Side-chain recognition between a minibinder and an EFG/EF2 domain-containing protein

The target was a translation elongation factor EFG/EF2 domain-containing protein, or possibly one domain of it, with the sequence: MRPILTPARPSRERARPPTAARARPDYRGPVQQEPSFPPRPLRDVRAVYARQAGCPADFAEITVDFEPGEPGVAFEVHADLRTRDFLAPEELTAYQQAVALGIREELTALEAAHPVAVAAVLRALGIHEVDSHAGAFRHAGRLAVRRALTLAYGPPPRPKRRRPRLGR

The starting design was a minibinder of 81 residues: QEELTEEDKKYLKYIFAEAEKKAKEEGYDDPIEMMQLDKKDGNIIVTIYYEGYSGAEEVILSMDEIKEKYKEEVEEEEEEQ

Backbone model:
Amino acid sequence: MRPILTPARPSRERARPPTAARARPDYRGPVQQEPSFPPRPLRDVRAVYARQAGCPADFAEITVDFEPGEPGVAFEVHADLRTRDFLAPEELTAYQQAVALGIREELTALEAAHPVAVAAVLRALGIHEVDSHAGAFRHAGRLAVRRALTLAYGPPPRPKRRRPRLGR
Amino acid sequence: QEELTEEDKKYLKYIFAEAEKKAKEEGYDDPIEMMQLDKKDGNIIVTIYYEGYSGAEEVILSMDEIKEKYKEEVEEEEEEQ
């Protein structure tokens, strides 16, 4: 299985050589780096997961910032995390961990074909009293990455199978 | 970016059912992996992600039409709670 949202072109916002004292980077020639996900800050990425399959339906709503960062995937919870409803501390922790897992699952899959250097910052979390559970937040984390990829690299292509062109 | 109201959330399963129905009417039958919601200007934009990263599609639904169509169902569900 291969992500089709992997971009073909690097971001135009290529970093300049670092100027940190370490090895005097100002004197290093330009290093052609592969563009990393995300190519720029992607903020206020909202994911709303709901599924009709089975009973009961699943629901989770999150808002995540994807900031360029160290190679790999860092996950953080913003100090001012917005939650619209009361959650017991144990539930809140479980949901945050589930979001992190979903984000890491998608970005690990992306890393197979594309460099990743990101801090994902959870900014908001919304529940549905009856239909929310950790599995729903794991899927919301995956959706947040999918949406971030669309913001960074454009929408994925429309499916190529038998599309609605009746009489063709 | 508009937030879903608490009233809007009562209709979520119907929103996704209608989005799936529209996608099938357009002739795409591949398995749906996930759906994403965005609310804008009285509409719900549903982005459908198909399994295997094979593609995505947007379906636009009227929030007012959804609420009108499913009002009785939602009222029954609230009475059962």

The site combined a strand edge with a helix rich in arginine. Binder Q36 hydrogen-bonded to the backbone of target R46 and V48, while the binder's first helix lay against target A50, Q52 and F59. Binder M34 and Y49 rested on the target helix at L143 and R146, flanked by salt bridges from binder E33 and D38. Binder loops reached the target's proline-rich, basic tail around P159.

All structures and outcomes described here were computed predictions, and none was measured. Each variant was built on the best design so far, the incumbent, and compared with it; swaps always refer to the binder.

1. The first variant carried K9Y/E79A. K9, in the first helix, lay against target F59 and close to the like charge of R84, while E79, in the second helix, had no lasting contact. Bearing these swaps, the binder was predicted to bind more strongly, and it became the incumbent. Y9 packed against target F59 and H128 and hydrogen-bonded to E61 and R84, and binder L37 gained backbone pairing with target V48. Relief of charge repulsion was a plausible cause, although the swaps were not tested separately.

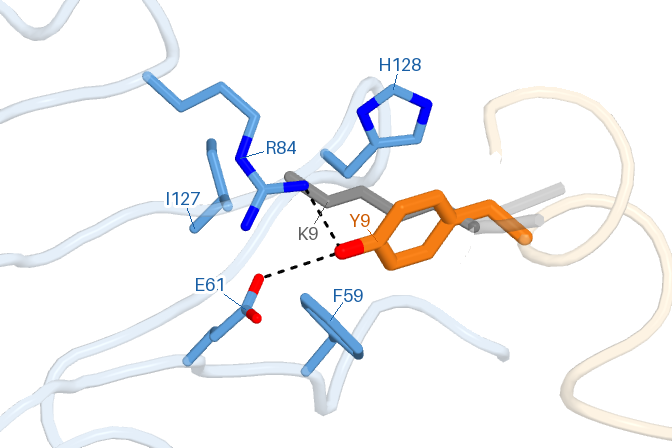
K9Y is shown with the old side chain in gray, the new one in orange, and target F59, E61, R84, I127 and H128 in blue. Only one of the repeated predictions is pictured each time, with dashes for its possible hydrogen bonds; the text counts only contacts that most of the models share.

2. F16P replaced a first-helix phenylalanine that rested on target A50. The prediction suggested that the swap might render the binder more potent than the incumbent, and it was kept. P16 touched target A50, R51 and Q52, binder L37 reached target A50, and binder G27 made a backbone hydrogen bond with target R162. Proline usually strains a helix, but its compact ring may have allowed a closer fit at the end of the target strand.

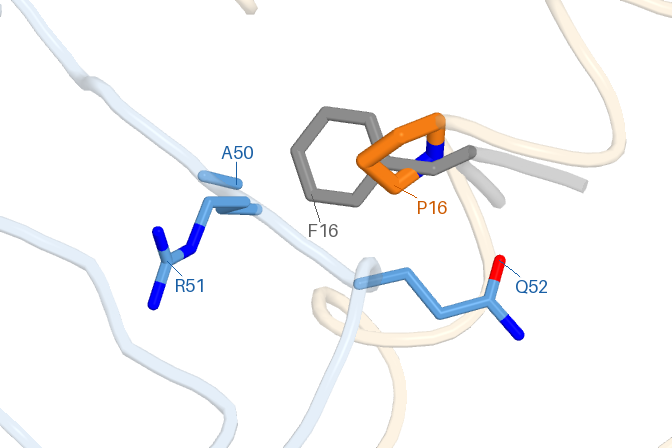
F16P is shown beside target A50, R51 and Q52.

3. E33R/Y50F altered the first and second strands. E33 had formed salt bridges with target R142 and R146, though it lay near the acidic E106, and binder Y50 had leaned on target P159. For this variant the predicted affinity declined, and the incumbent stood. R33 faced the same arginines with a like charge, F50 held no steady contact, and binder M34 lost target R142. Repulsion at position 33 was the likelier explanation, though the paired swaps left this unproven.

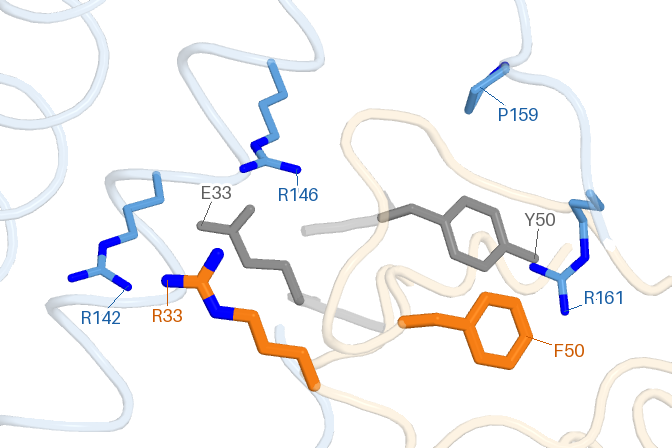
E33R and Y50F are shown with target R142, R146, P159 and R161.

4. Y28V shortened a loop residue that touched target P159 and hydrogen-bonded to R161. The swap appeared to have no effect on modelled binding and was not adopted. V28 still reached target P159, while binder D30 lost a salt bridge with target R162. The aromatic ring and its hydroxyl therefore seemed dispensable.

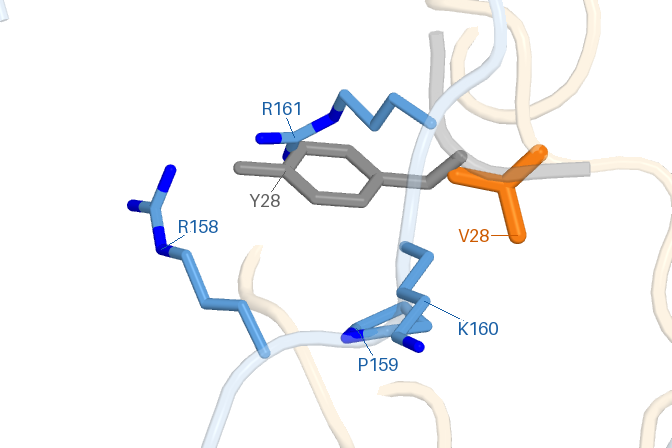
Y28V is shown against target R158, P159, K160 and R161.

5. Y9Q/E26D changed the first helix, where Y9 touched target F59, E61 and H128, and E26 only grazed target R161 and R163. The pair was expected to leave affinity intact, and the incumbent remained. Q9 packed against target H128 and hydrogen-bonded to it, while D26 stayed marginal. The tolerance of glutamine suggested that shedding the lysine's charge had mattered more at position 9 than acquiring a ring.

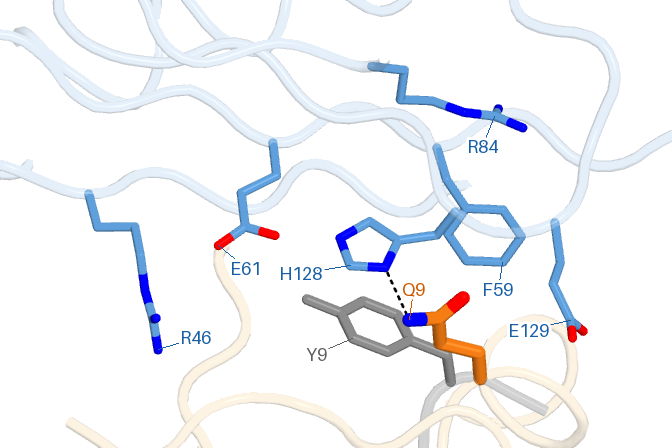
Y9Q is shown among target residues including F59, E61, R84 and H128.

6. E18D/E57Y joined a first-helix position without steady contact to a third-strand glutamate that formed a salt bridge with target R158 and touched P159. Predicted affinity went up, and both swaps were carried forward. D18 remained off the interface, Y57 lay against target R158, and binder L4 and Y28 gained contact with target V48 and R158, respectively. An aromatic face may have suited the tail better than an exposed salt bridge, although this variant did not isolate the tyrosine.

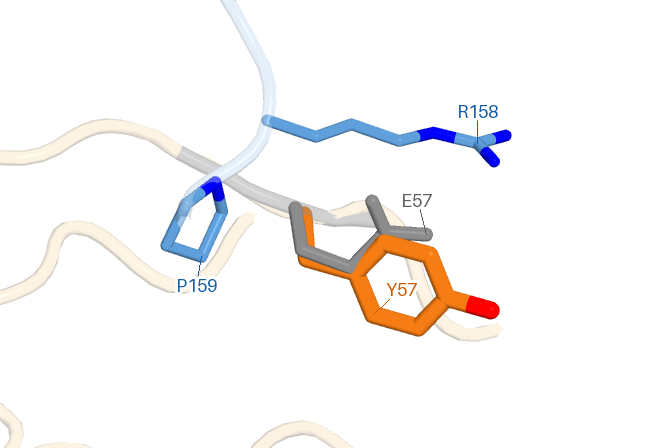
E57Y is shown beside target R158 and P159.

7. In Y50F/Y53D/E58I, the outgoing Y50 had touched target P159, loop residue Y53 had hydrogen-bonded to target E106 and rested on R146, and E58 in the third strand had no regular partner. With these swaps the binder was computed to bind more strongly, and it became the incumbent. F50 and D53 both met target P159, D53 hydrogen-bonded to the backbone of target K160, and I58 remained unengaged. Binder M35 gained backbone pairing with target A50, while binder E33 lost its bridge to target R146. An acidic loop plausibly suited the basic tail, but the credit could not be divided.

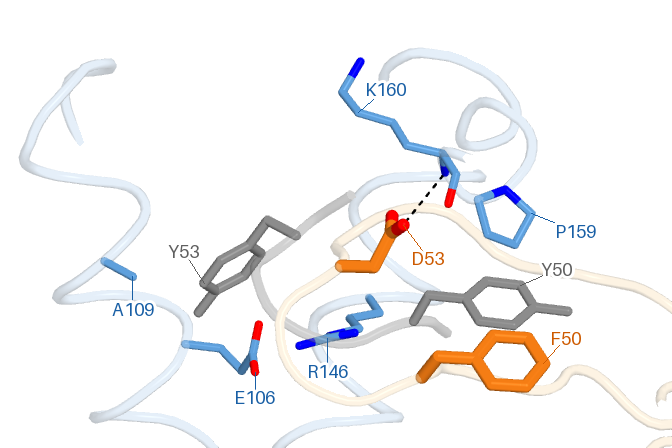
Y53D and Y50F are shown with target E106, A109, R146, P159 and K160.

8. Q1N shortened the N-terminal residue, whose backbone hydrogen-bonded to target R46. By prediction, the swap left the binder about as potent as the incumbent, and it was set aside. N1 only brushed target R46 and R147. The terminal hydrogen bond probably contributed little, as is common at a mobile chain end.

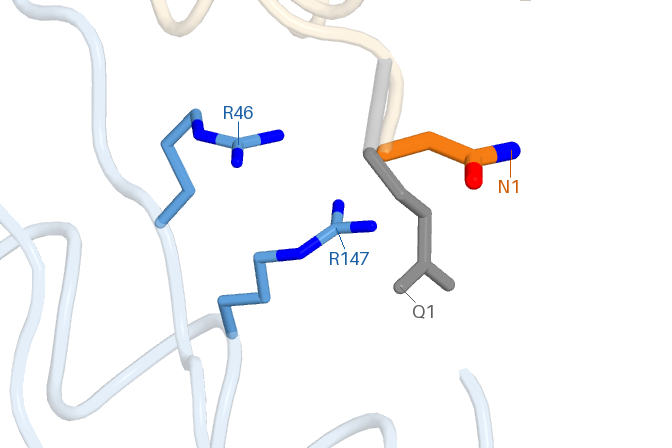
Q1N is shown near target R46 and R147.

9. M34R/F50L/A56K involved two strands and a loop. M34 had nestled among target Y49, H139, R142, L143 and R146; F50 had touched target P159; and A56 had paired with the backbone of target P157. For this variant the computed affinity fell sharply, and the swaps were discarded. The binder could not be placed reliably, so no new contacts could be read. Arginine in the methionine's arginine-lined pocket was a likely liability, as was lysine beside the basic tail, but no swap was isolated.

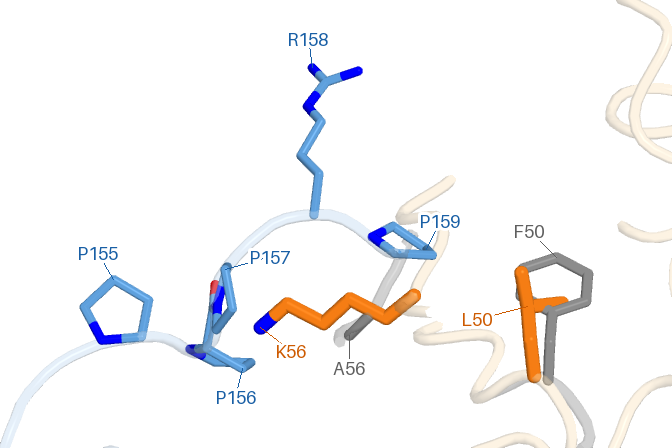
A56K and F50L are shown along target P155 to P159, with the variant laid onto the earlier design's pose.

10. E6P/Y28G replaced a first-helix glutamate bridged to target R84 and the loop tyrosine resting on target P159. The pair appeared to make no difference to predicted binding and was not retained. P6 had no lasting contact, whereas the backbone of G28 hydrogen-bonded to target R162, which also met binder A23, F50 and Y57. Either the old contacts were minor or the rearrangement around this arginine compensated for them.

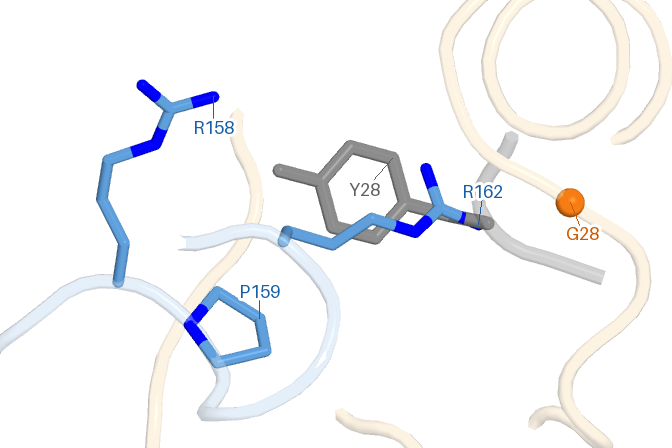
Y28G is shown with target R158, P159 and R162.

11. Q1N/Y57E revisited the terminal residue bonded to target R46 and restored glutamate where Y57 lay on target P159. The combination was expected to lower affinity greatly, and the incumbent stood. N1 again made only glancing contact, and E57 regained its salt bridge with target R158 while still touching P159. Binder P16 and L37 lost target F59, and binder M35 lost its packing against target A50. Since Q1N alone had been neutral, the loss pointed to position 57, where charge pairing was apparently a poor substitute for the aromatic ring.

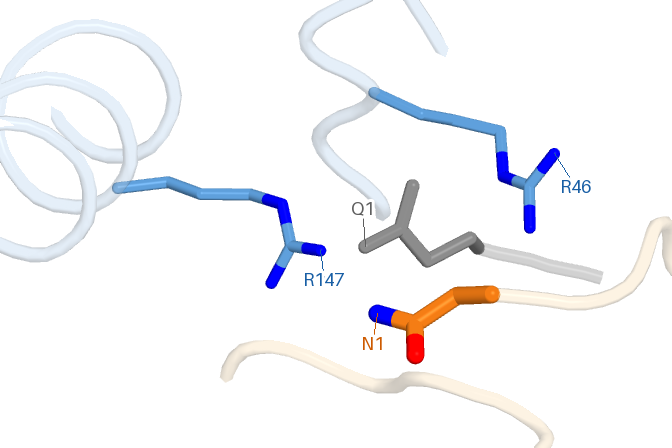
The Q1N swap of this variant is shown beside target R46 and R147.

12. E3Q/L37Y changed a loop residue that skimmed target R46 and a first-strand leucine that paired with the backbone of target V48 and fitted among V48, A50 and F59. Predicted affinity went down, and the variant was dropped. Q3 remained peripheral. Y37 still touched target V48 and A50 but lost F59 and the backbone hydrogen bond. The tyrosine was probably too bulky to let the strands pair closely, though it was not tested alone.

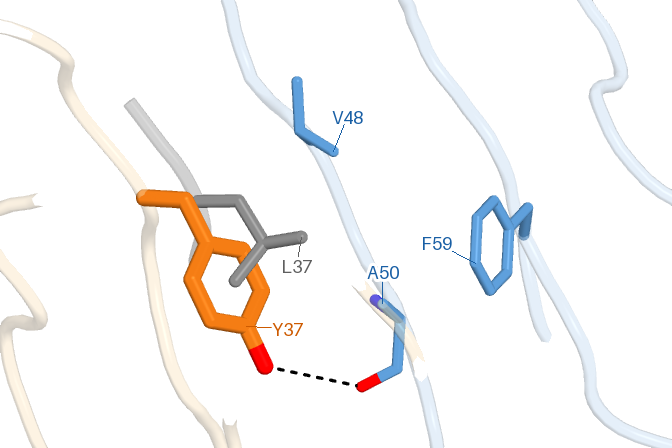
L37Y is shown against target V48, A50 and F59.

13. L37P/Y49L/Y57P placed a swap in each strand. L37 had paired with target V48, binder Y49 had covered target L143 and R146, and Y57 had touched target P159. Bearing these swaps, the binder was predicted to bind far less strongly, and the incumbent was kept. No dependable bound arrangement emerged. Proline lacks the amide hydrogen used in strand pairing, so the prolines may have disrupted both the interface and the binder's own sheet; the share of Y49L was unknown.

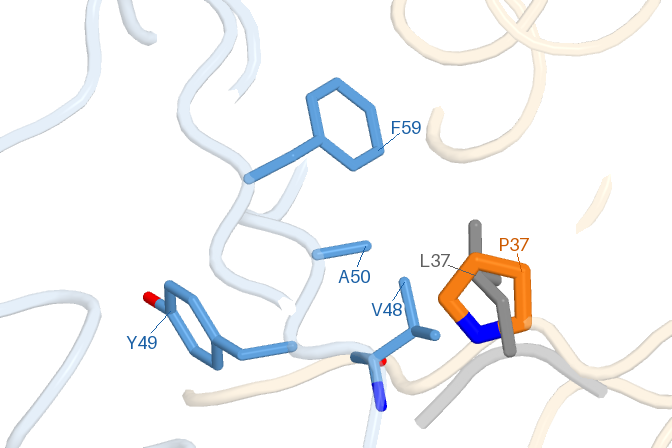
L37P is shown with target V48, Y49, A50 and F59, with the variant laid onto the earlier design's pose.

14. Y9W enlarged the residue that hydrogen-bonded to target E61 and lay against R84 and H128. The model suggested a binder about as potent as the incumbent, so tyrosine stayed. W9 packed against target F59, E61 and H128 without the former hydrogen bonds. Together with the glutamine variant, this implied room for uncharged side chains of quite different sizes.

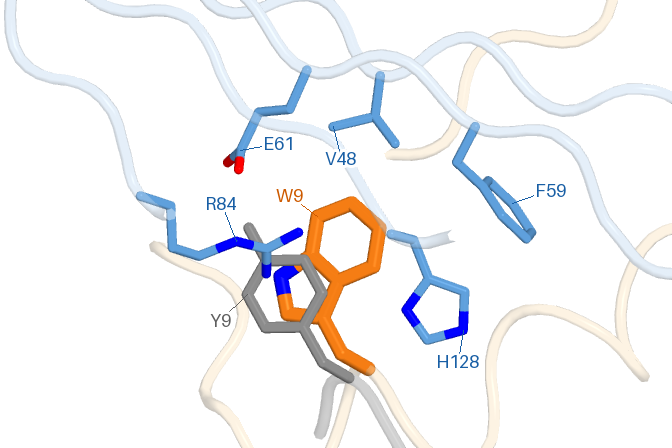
Y9W is shown among target V48, F59, E61, R84 and H128.

15. E6D shortened the first-helix acid paired with target R84. For this variant the predicted affinity held steady, and the incumbent was unchanged. D6 preserved the salt bridge, presumably because the long, flexible arginine could accommodate the shorter reach.

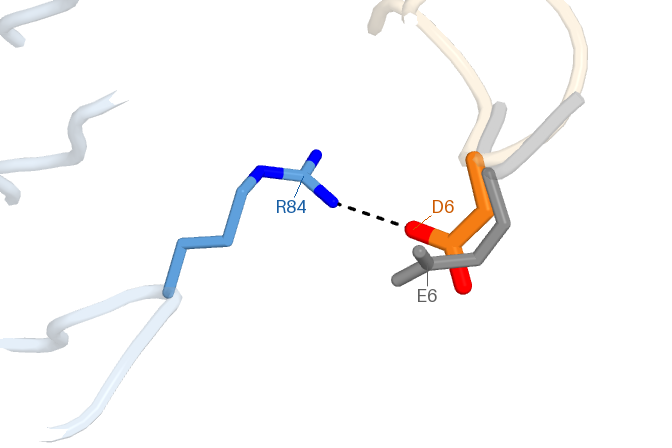
E6D is shown beside target R84.

16. E20M/Y28I replaced a first-helix glutamate at the fringe of target Q52 and A53, and the loop tyrosine on target P159. The pair appeared to impair modelled binding and was rejected. M20 settled against target Q52, but I28 had no steady contact, and binder Y57 also lost target P159. A loosened hold on the tail may have been responsible. Since valine and glycine had been tolerated at position 28, however, loss of the ring was not a sufficient explanation, and E20M could not be excluded.

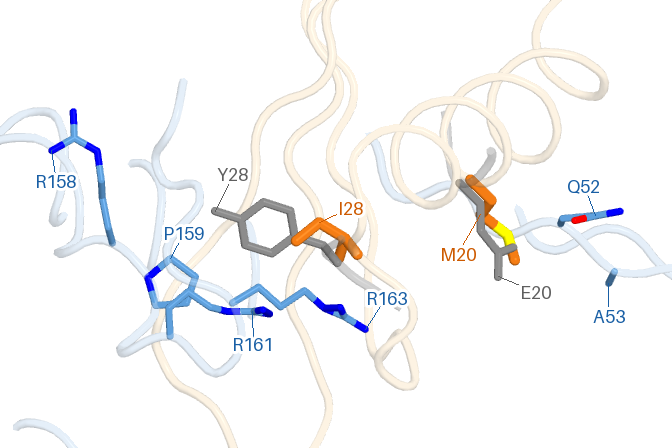
Y28I and E20M are shown with target Q52, A53, R158, P159, R161 and R163.

17. E2W/E51K altered two loop glutamates: E2 hydrogen-bonded through its backbone to target R46, and E51 had no regular contact. The swaps were expected to leave affinity intact and were not carried forward. W2 spread over target E61, R82 to R84 and A124 to G126, and binder E3 gained a salt bridge with target R46. Binder P16 and M35 lost packing against target F59 and A50, respectively. The contacts did not reveal why the broader terminal footprint brought no net gain.

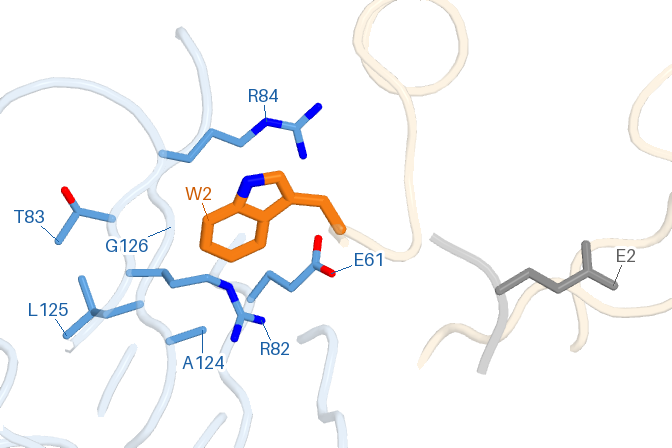
E2W is shown with target E61, R82 to R84 and A124 to G126, with the old binder laid onto the new pose.

18. Q36L replaced the first-strand glutamine that hydrogen-bonded to the backbone of target R46 and V48 and touched A47 and L143. Predicted affinity stayed flat, and glutamine was retained. L36 kept the packing but lost the hydrogen bonds. Those bonds may have done little more than repay the cost of removing the amide from water.

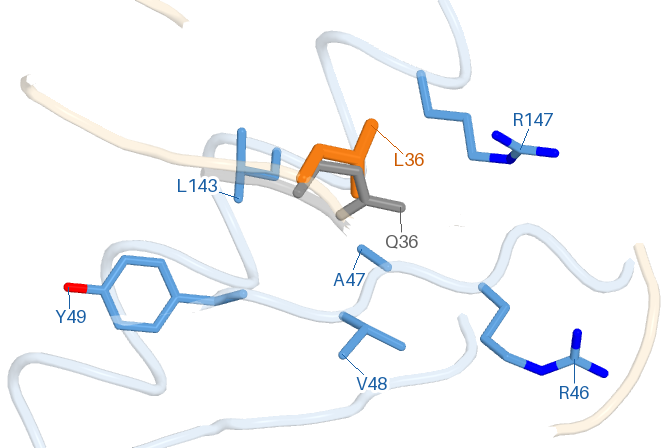
Q36L is shown with target R46 to Y49, L143 and R147.

The best design overall was variant 7, which carried K9Y/F16P/E18D/Y50F/Y53D/E57Y/E58I/E79A. It was predicted to bind far better than the starting design, and its interface was modelled with confidence. Its sequence was: QEELTEEDYKYLKYIPADAEKKAKEEGYDDPIEMMQLDKKDGNIIVTIYFEGDSGAYIVILSMDEIKEKYKEEVEEEEAEQ

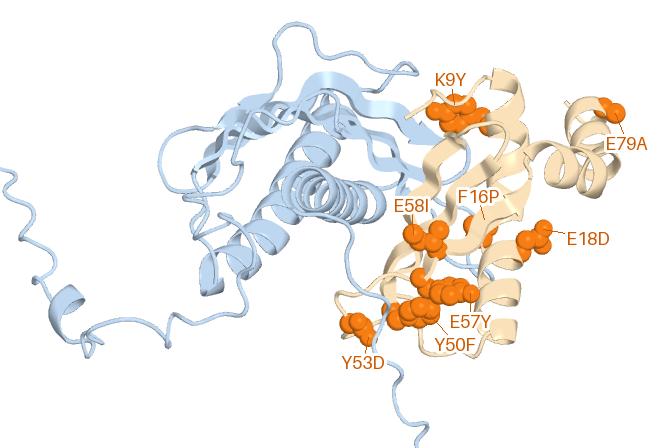
The final complex is shown with the target in pale blue, the binder in pale orange, and the side chains that differ from the start as orange spheres.

The predictions favored a binder whose first strand paired with target V48 and A50 through the backbones of L37 and M35. Leucine fitted position 37, while binder M34 and Y49 offered largely nonpolar surfaces to the target helix, and binder E33 and D38 answered its arginines. In the binder's first helix, they favored an uncharged residue at position 9 and proline over phenylalanine at 16. Against the target's tail, they favored tyrosine over glutamate at binder position 57, accompanied by F50 and D53, whose separate contributions were unresolved.

Binder positions 1, 2, 6 and 36 tolerated the swaps tried, as did 28 in most cases, without predicted gain. The predictions disfavored variants that put arginine at 33 or 34, tyrosine at 37, or proline at 37 and 57, as well as the E20M/Y28I pair, although each of these warnings came from combined swaps. Overall, they favored intact strand pairing, close packing around it, and no added positive charge facing the target's arginines.